# Mutating a minibinder against a Microbacteriaceae Fe-S oxidoreductase

Target Fe-S oxidoreductase sequence: MRLGVRWNSREVPHPSVPEPLHSAIHAQEAEHRDAEAWTLTWLEGRAHCRLDALVLVAEQPDGSVSVTSLVGDALSADDDDDDWLT

Starting binder sequence: DKSKKEILKKFKKILKEFIEEFFKDDADEFEERIEKAIDRLSKMGIVSESVLKEFFNMLKEYKEQGIKDIELFKDHLKSFLDFVKHELKKQ

Folding the sequences together gives this model.
Amino acid sequence: MRLGVRWNSREVPHPSVPEPLHSAIHAQEAEHRDAEAWTLTWLEGRAHCRLDALVLVAEQPDGSVSVTSLVGDALSADDDDDDWLT
Amino acid sequence: DKSKKEILKKFKKILKEFIEEFFKDDADEFEERIEKAIDRLSKMGIVSESVLKEFFNMLKEYKEQGIKDIELFKDHLKSFLDFVKHELKKQ
Repeated sequence: MRLGVRWNSREVPHPSVPEPLHSAIHAQEAEHRDAEAWTLTWLEGRAHCRLDALVLVAEQPDGSVSVTSLVGDALSADDDDDDWLT
Repeated sequence: DKSKKEILKKFKKILKEFIEEFFKDDADEFEERIEKAIDRLSKMGIVSESVLKEFFNMLKEYKEQGIKDIELFKDHLKSFLDFVKHELKKQ
């Protein structure tokens, strides 16, 4: 069972982070210079790297790397139900 | 979509209530509580029973080891909810 890991933005990615994600991670750090930290988690054997509440960099089933914005999503506009996570 | 917002809200509420009870110092019936939560959440049709089993096994691991990094734990939960939201948007 692989628990998640956390590392600071703009520092060397944790050794557990799959190398194919590094390029996208660095690009997102440049885009979000004030971001604080990444969290790596695993689901279905694929890595998900989340930068604060800003972006998700993830392995896809086909082996590609996706970058998904977490900002401006209609489903997250009223997230006061997430107070227990802040 | 208002309907999807309400479905996601219900999913989050069920998960929140489970987590609050699961991490109390009550060791009895954890497996049964996990199975009930998985059944309830899978019936909402957003994420599969297999994905839920994987996630709840992770919660079990956090309880057994103790949560040593609360920010990591919270970010793990947020990452799972982002996955759920993504799956819901596909519908």

All structures and binding effects here are model predictions rather than measurements, so experiments might show something different.

## Contacts on binder helices 1, 3 and 4

Q: Binder Glu54, on helix 3, rests against target Leu43 and hydrogen-bonds to the backbone of target Glu44. What does E54N do?

A: Predicted affinity falls, so the starting design remains the current lead. Asn54 touches target Met1 instead, and binder Asn57 loses its contact there. The shorter side chain probably cannot reach the Glu44 backbone.

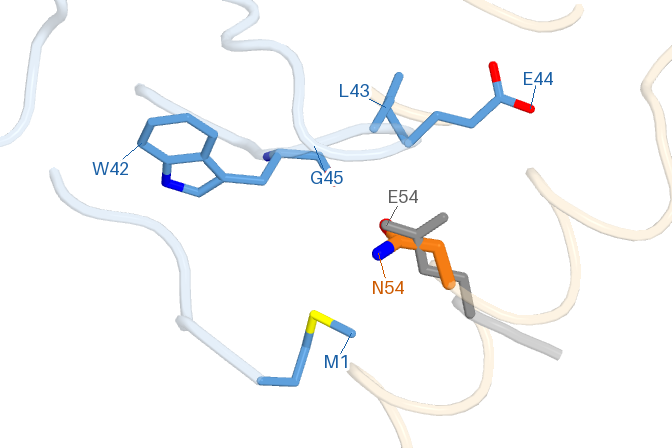
E54N near target Met1, Leu43 and Glu44, with the old side chain gray, the new one orange and target residues blue. In every panel, a dashed line is a polar contact in that particular model; some don't hold up in repeat predictions, and the text doesn't count them.

Q: On helix 4, binder Leu72 lies against target Gly4 and Val5. How does L72K fare?

A: Computed binding goes down sharply, and the variant is dropped. Its placement on the target is too uncertain to assign contacts. Lysine plausibly sacrifices hydrophobic packing while bringing a positive charge near target Arg6.

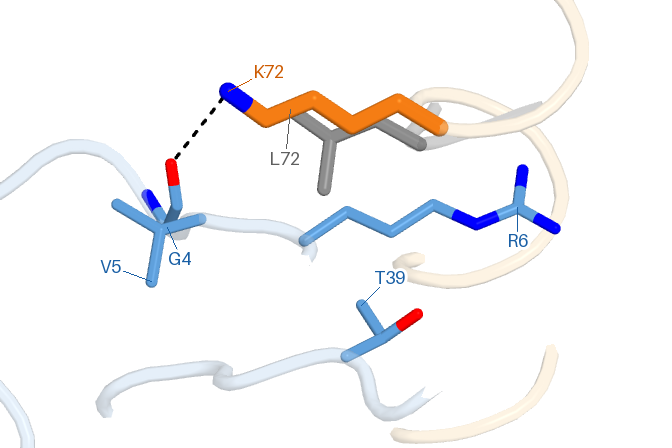
L72K with target Gly4, Val5, Arg6 and Thr39.

Q: Binder Lys74 touches target Leu85 and hydrogen-bonds to the backbone of target Thr86. What follows from K74I?

A: The mutation is predicted to be neutral and is not kept. Ile74 still meets Leu85, but the hydrogen bond goes, as does binder Leu77's contact with target Trp84. Nonpolar contact seems sufficient at position 74.

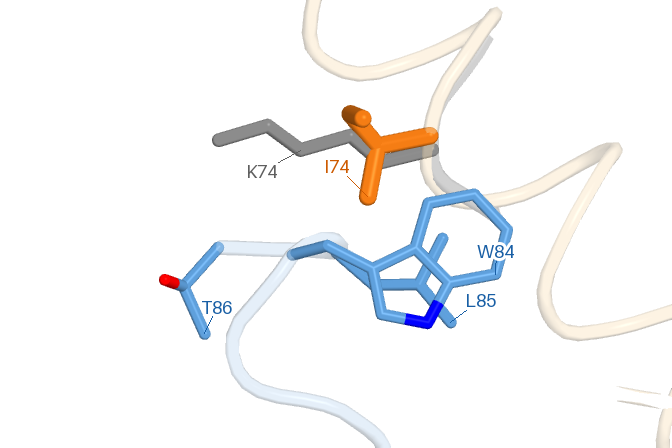
K74I beside target Trp84, Leu85 and Thr86.

Q: Binder Lys16, on helix 1, leans on target Trp84. What is the effect of K16R?

A: Predicted affinity holds about steady, and lysine stays. Arg16 keeps the Trp84 contact and adds a salt bridge to target Asp83, which may barely repay the cost of shedding water from both charges.

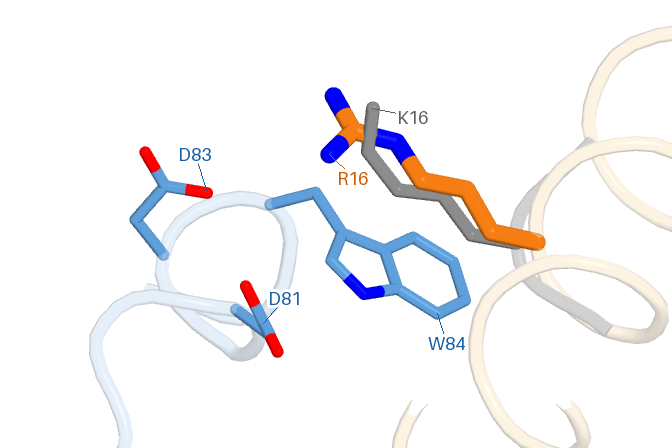
K16R with target Asp81, Asp83 and Trp84.

Q: E54M puts methionine in place of the binder glutamate that meets target Leu43 and the Glu44 backbone. What happens?

A: This variant is predicted to be damaging and is set aside. Met54 touches Glu44 without a hydrogen bond, while binder Val51 and Asn57 lose target Leu43 and Met1, respectively. Length alone apparently cannot replace glutamate's polar tip.

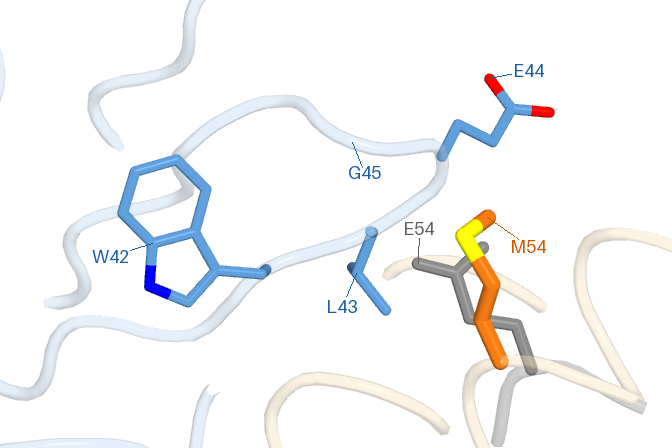
E54M near target Leu43, Glu44 and Gly45.

## The C-terminal half of binder helix 4

Q: Binder His86 has no consistent partner on the target. How does H86E compare with the current lead?

A: Predicted affinity rises, making this variant the current lead. Glu86 sits near the similarly charged target Asp73, and binder Asn57 loses target Met1. These contacts do not explain the gain.

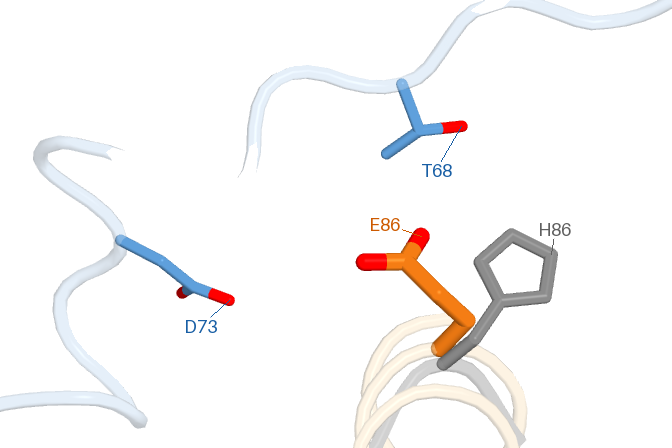
H86E with target Thr68 and Asp73.

Q: Binder Asp82 forms a salt bridge with target Arg50 and touches target Leu70. What does D82Y do?

A: Computed binding goes up, and the mutation joins H86E in the current lead. Tyr82 lies against target Arg50, Ala53 and Leu70. Binder Asp75 trades its hydrogen bond to target Thr39 for a salt bridge and a backbone hydrogen bond to Arg50, and binder His76 bonds to the target's Gly4 backbone. The ring likely covers more surface while Asp75 takes over the charge pairing.

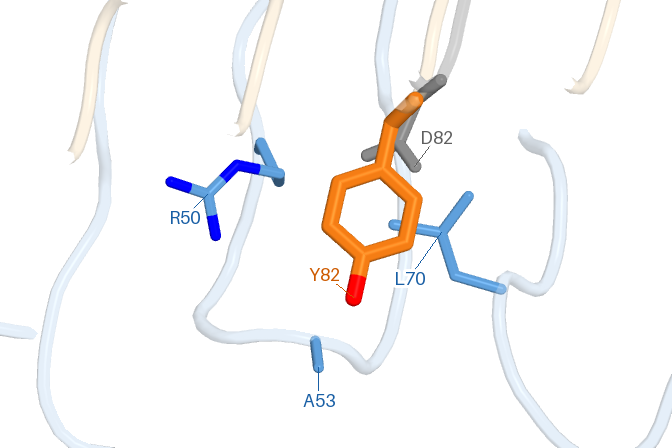
D82Y among target Arg50, Ala53 and Leu70.

Q: Binder Leu81 only grazes target Leu85. How does L81M turn out?

A: It is predicted to be deleterious, so leucine stays. Met81 and binder Lys12 reach target Trp84, and binder Phe73 meets Leu85. However, binder Lys9, Lys74 and Leu77 lose their links to target Asp81, Thr86 and Leu85, respectively. Methionine may shift the target's tail into a poorer fit.

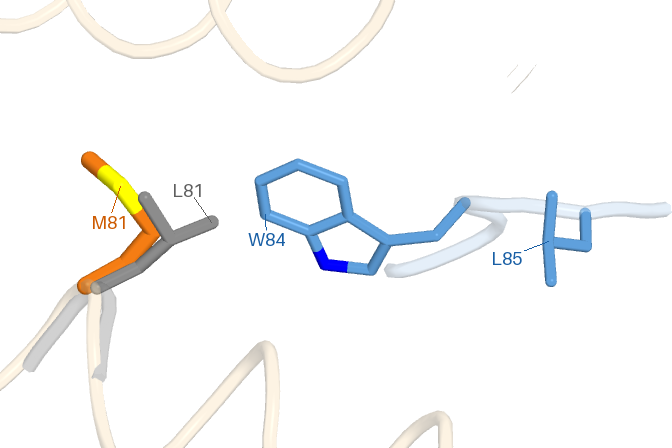
L81M beside target Trp84 and Leu85.

## Binder helix 3

Q: In the current lead, binder Asn57 makes no lasting target contact. What comes of N57G?

A: The mutation is predicted to be tolerated, but it is not carried forward. Gly57 also lacks a steady partner, suggesting that this position contributes little to the interface.

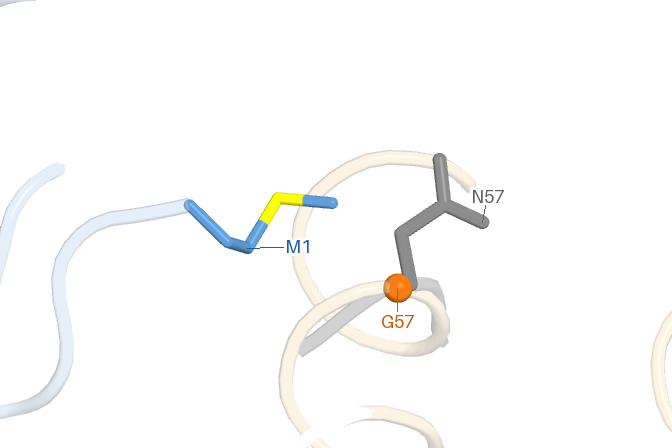
N57G with target Met1.

Q: E54K reverses the charge of binder Glu54, which contacts target Leu43 and the Glu44 backbone. What is the result?

A: Predicted affinity falls steeply, and glutamate is retained. Lys54 merely brushes target Met1, and binder Tyr82 loses target Ala53. No salt bridge forms with the acidic Glu44. As with asparagine and methionine, the missing backbone hydrogen bond is a likely cause, though it does not explain the larger drop.

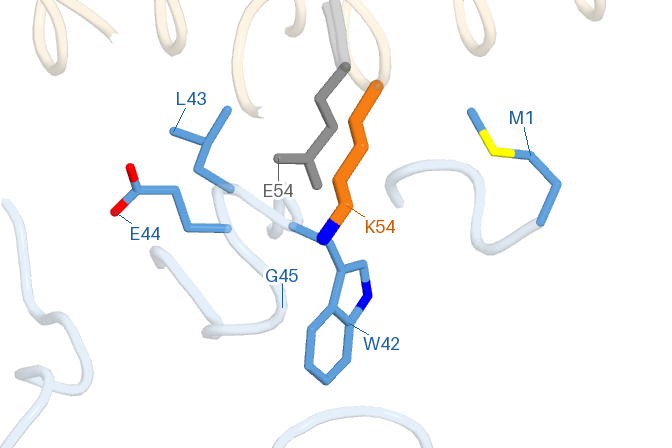
E54K near target Met1, Leu43 and Glu44.

## Binder helix 4 against the target's strands

Q: Binder His76 touches target Leu3, Gly4 and Thr41 and hydrogen-bonds to the Gly4 backbone. How does H76Q fare?

A: It is predicted to be beneficial and enters the current lead. Gln76 keeps both the packing and the hydrogen bond at Gly4 but lets go of the other partners. A flexible amide may make that bond more comfortably than a ring, although the contacts alone do not account for the gain.

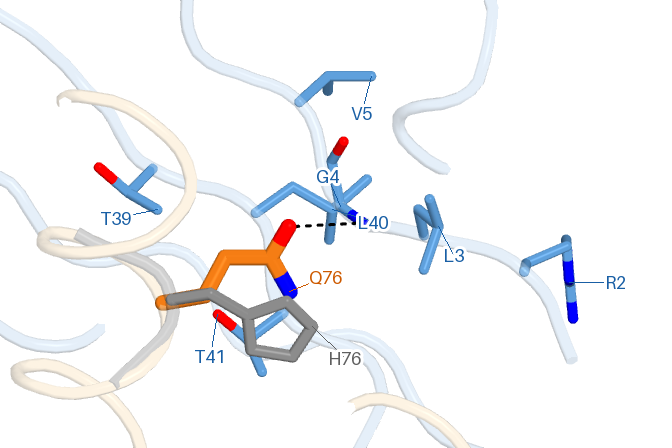
H76Q with target Leu3, Gly4 and Thr41.

Q: Binder Ser79 hydrogen-bonds to target Arg50. What happens with S79T?

A: Computed binding goes up, and this variant becomes the current lead. Thr79 preserves the bond and also nestles against target Thr41 and Arg50, while binder Glu86 reaches target Thr68. The added methyl group probably fills a small gap without displacing the hydroxyl.

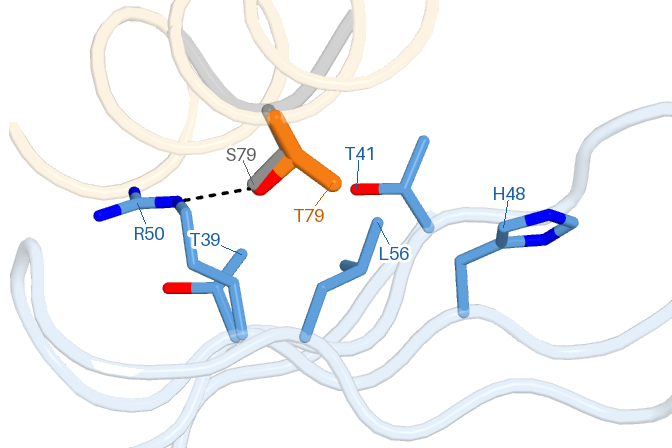
S79T beside target Thr41 and Arg50.

Q: Binder Tyr82 covers target Arg50, Ala53 and Leu70. What does Y82R do?

A: Predicted affinity falls, so tyrosine stays. Arg82 touches target Leu70 and Leu75 and forms a salt bridge with target Asp73. Binder Asp75 loses both bonds to Arg50, and binder Lys5 loses target Leu75, while new contacts appear at target Thr39 and Leu40. Arginine may be repelled by Arg50, disrupting interactions worth more than those it adds.

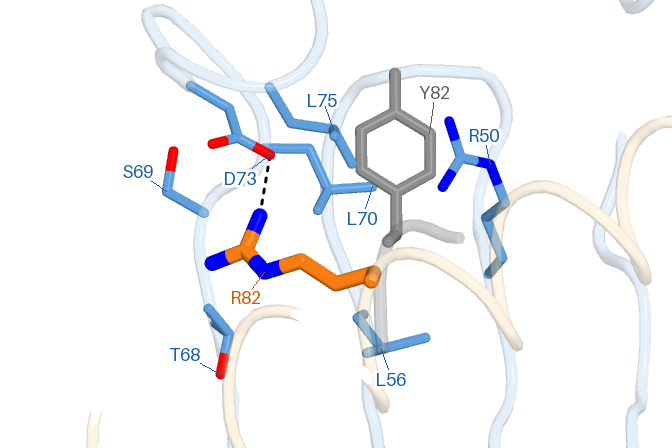
Y82R among target Arg50, Leu70, Asp73 and Leu75.

Q: Binder Leu72 now contacts target Gly4, Val5 and Arg6. How does L72D compare?

A: Computed binding goes down, and the current lead is unchanged. Asp72 only skims Arg6, though binder Gln76 gains a hydrogen bond to the target's Leu40 backbone. With both charges disfavored, this site seems to need hydrophobic packing. Aspartate may cost less than lysine because it does not repel Arg6.

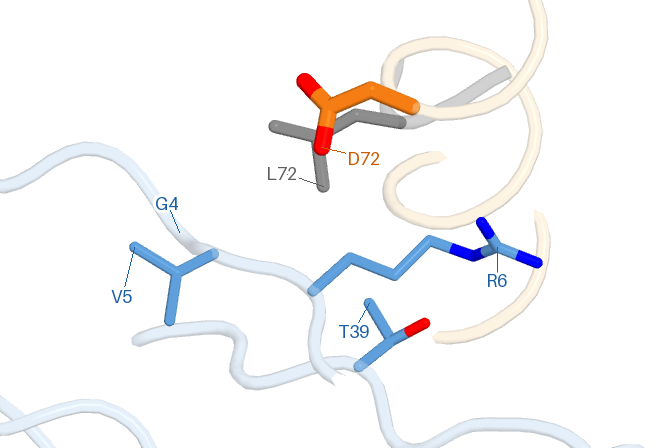
L72D with target Gly4, Val5 and Arg6.

## The edges of the interface

Q: Binder Lys16 still rests on target Trp84. What does K16R do alongside the helix 4 mutations?

A: Again it is predicted to be neutral and is left out. Arg16 touches Trp84 and pairs with target Asp83 as before, suggesting that this salt bridge adds little in either setting.

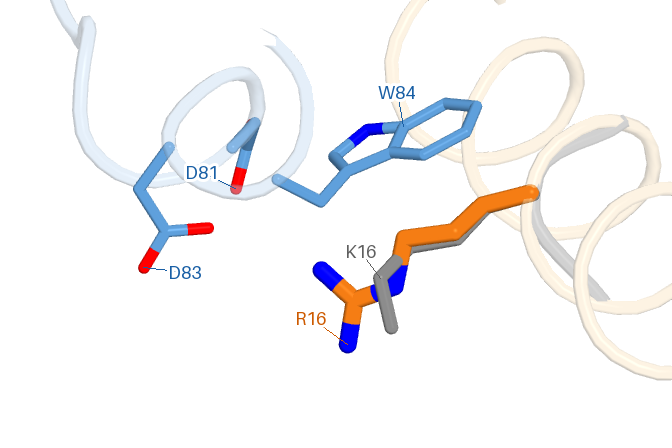
K16R near target Asp81, Asp83 and Trp84.

Q: Binder Glu71, on helix 4, makes only glancing contact with target Arg6. What follows from E71M?

A: Computed binding stays about level, and the mutation is not adopted. Met71 settles against Arg6, so the added packing may simply offset the loss of a weak charge attraction.

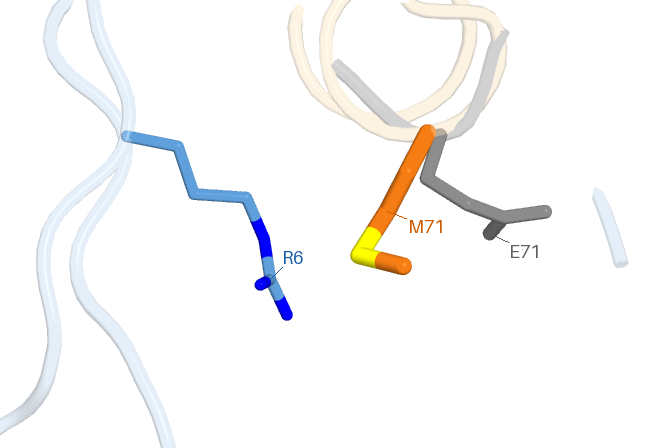
E71M beside target Arg6.

## The whole interface

The best design carries H86E, D82Y, H76Q and S79T, all on helix 4, and its predicted affinity is far above that of the starting design.

Final binder sequence: DKSKKEILKKFKKILKEFIEEFFKDDADEFEERIEKAIDRLSKMGIVSESVLKEFFNMLKEYKEQGIKDIELFKDQLKTFLYFVKEELKKQ

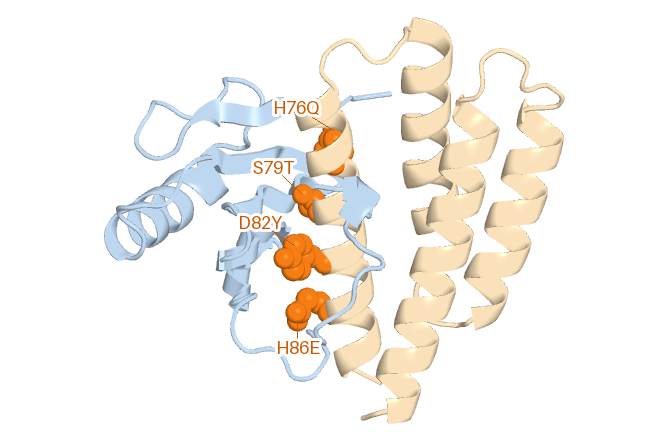
The final complex, with the target pale blue, the binder pale orange and the mutated side chains as orange spheres.

The predictions favor a binder whose helix 4 fits closely across the target's strands, especially around target Arg50. There they prefer an aromatic ring at binder position 82 and threonine's hydroxyl and methyl at 79, with binder Asp75, which was never mutated, supplying the opposite charge. Near target Gly4, they favor hydrophobic leucine at binder position 72 and a hydrogen-bonding glutamine at 76. On helix 3, they favor glutamate at 54, apparently because it reaches the backbone of the target's Glu44 loop. Glutamate is also preferred to histidine at binder position 86, for unclear reasons.

The mutations tried at binder positions 16, 57, 71 and 74 make little predicted difference, even when they add a contact. The predictions argue against a charge at 72, arginine in place of tyrosine at 82, methionine at 81, and replacements at 54 that give up the backbone hydrogen bond.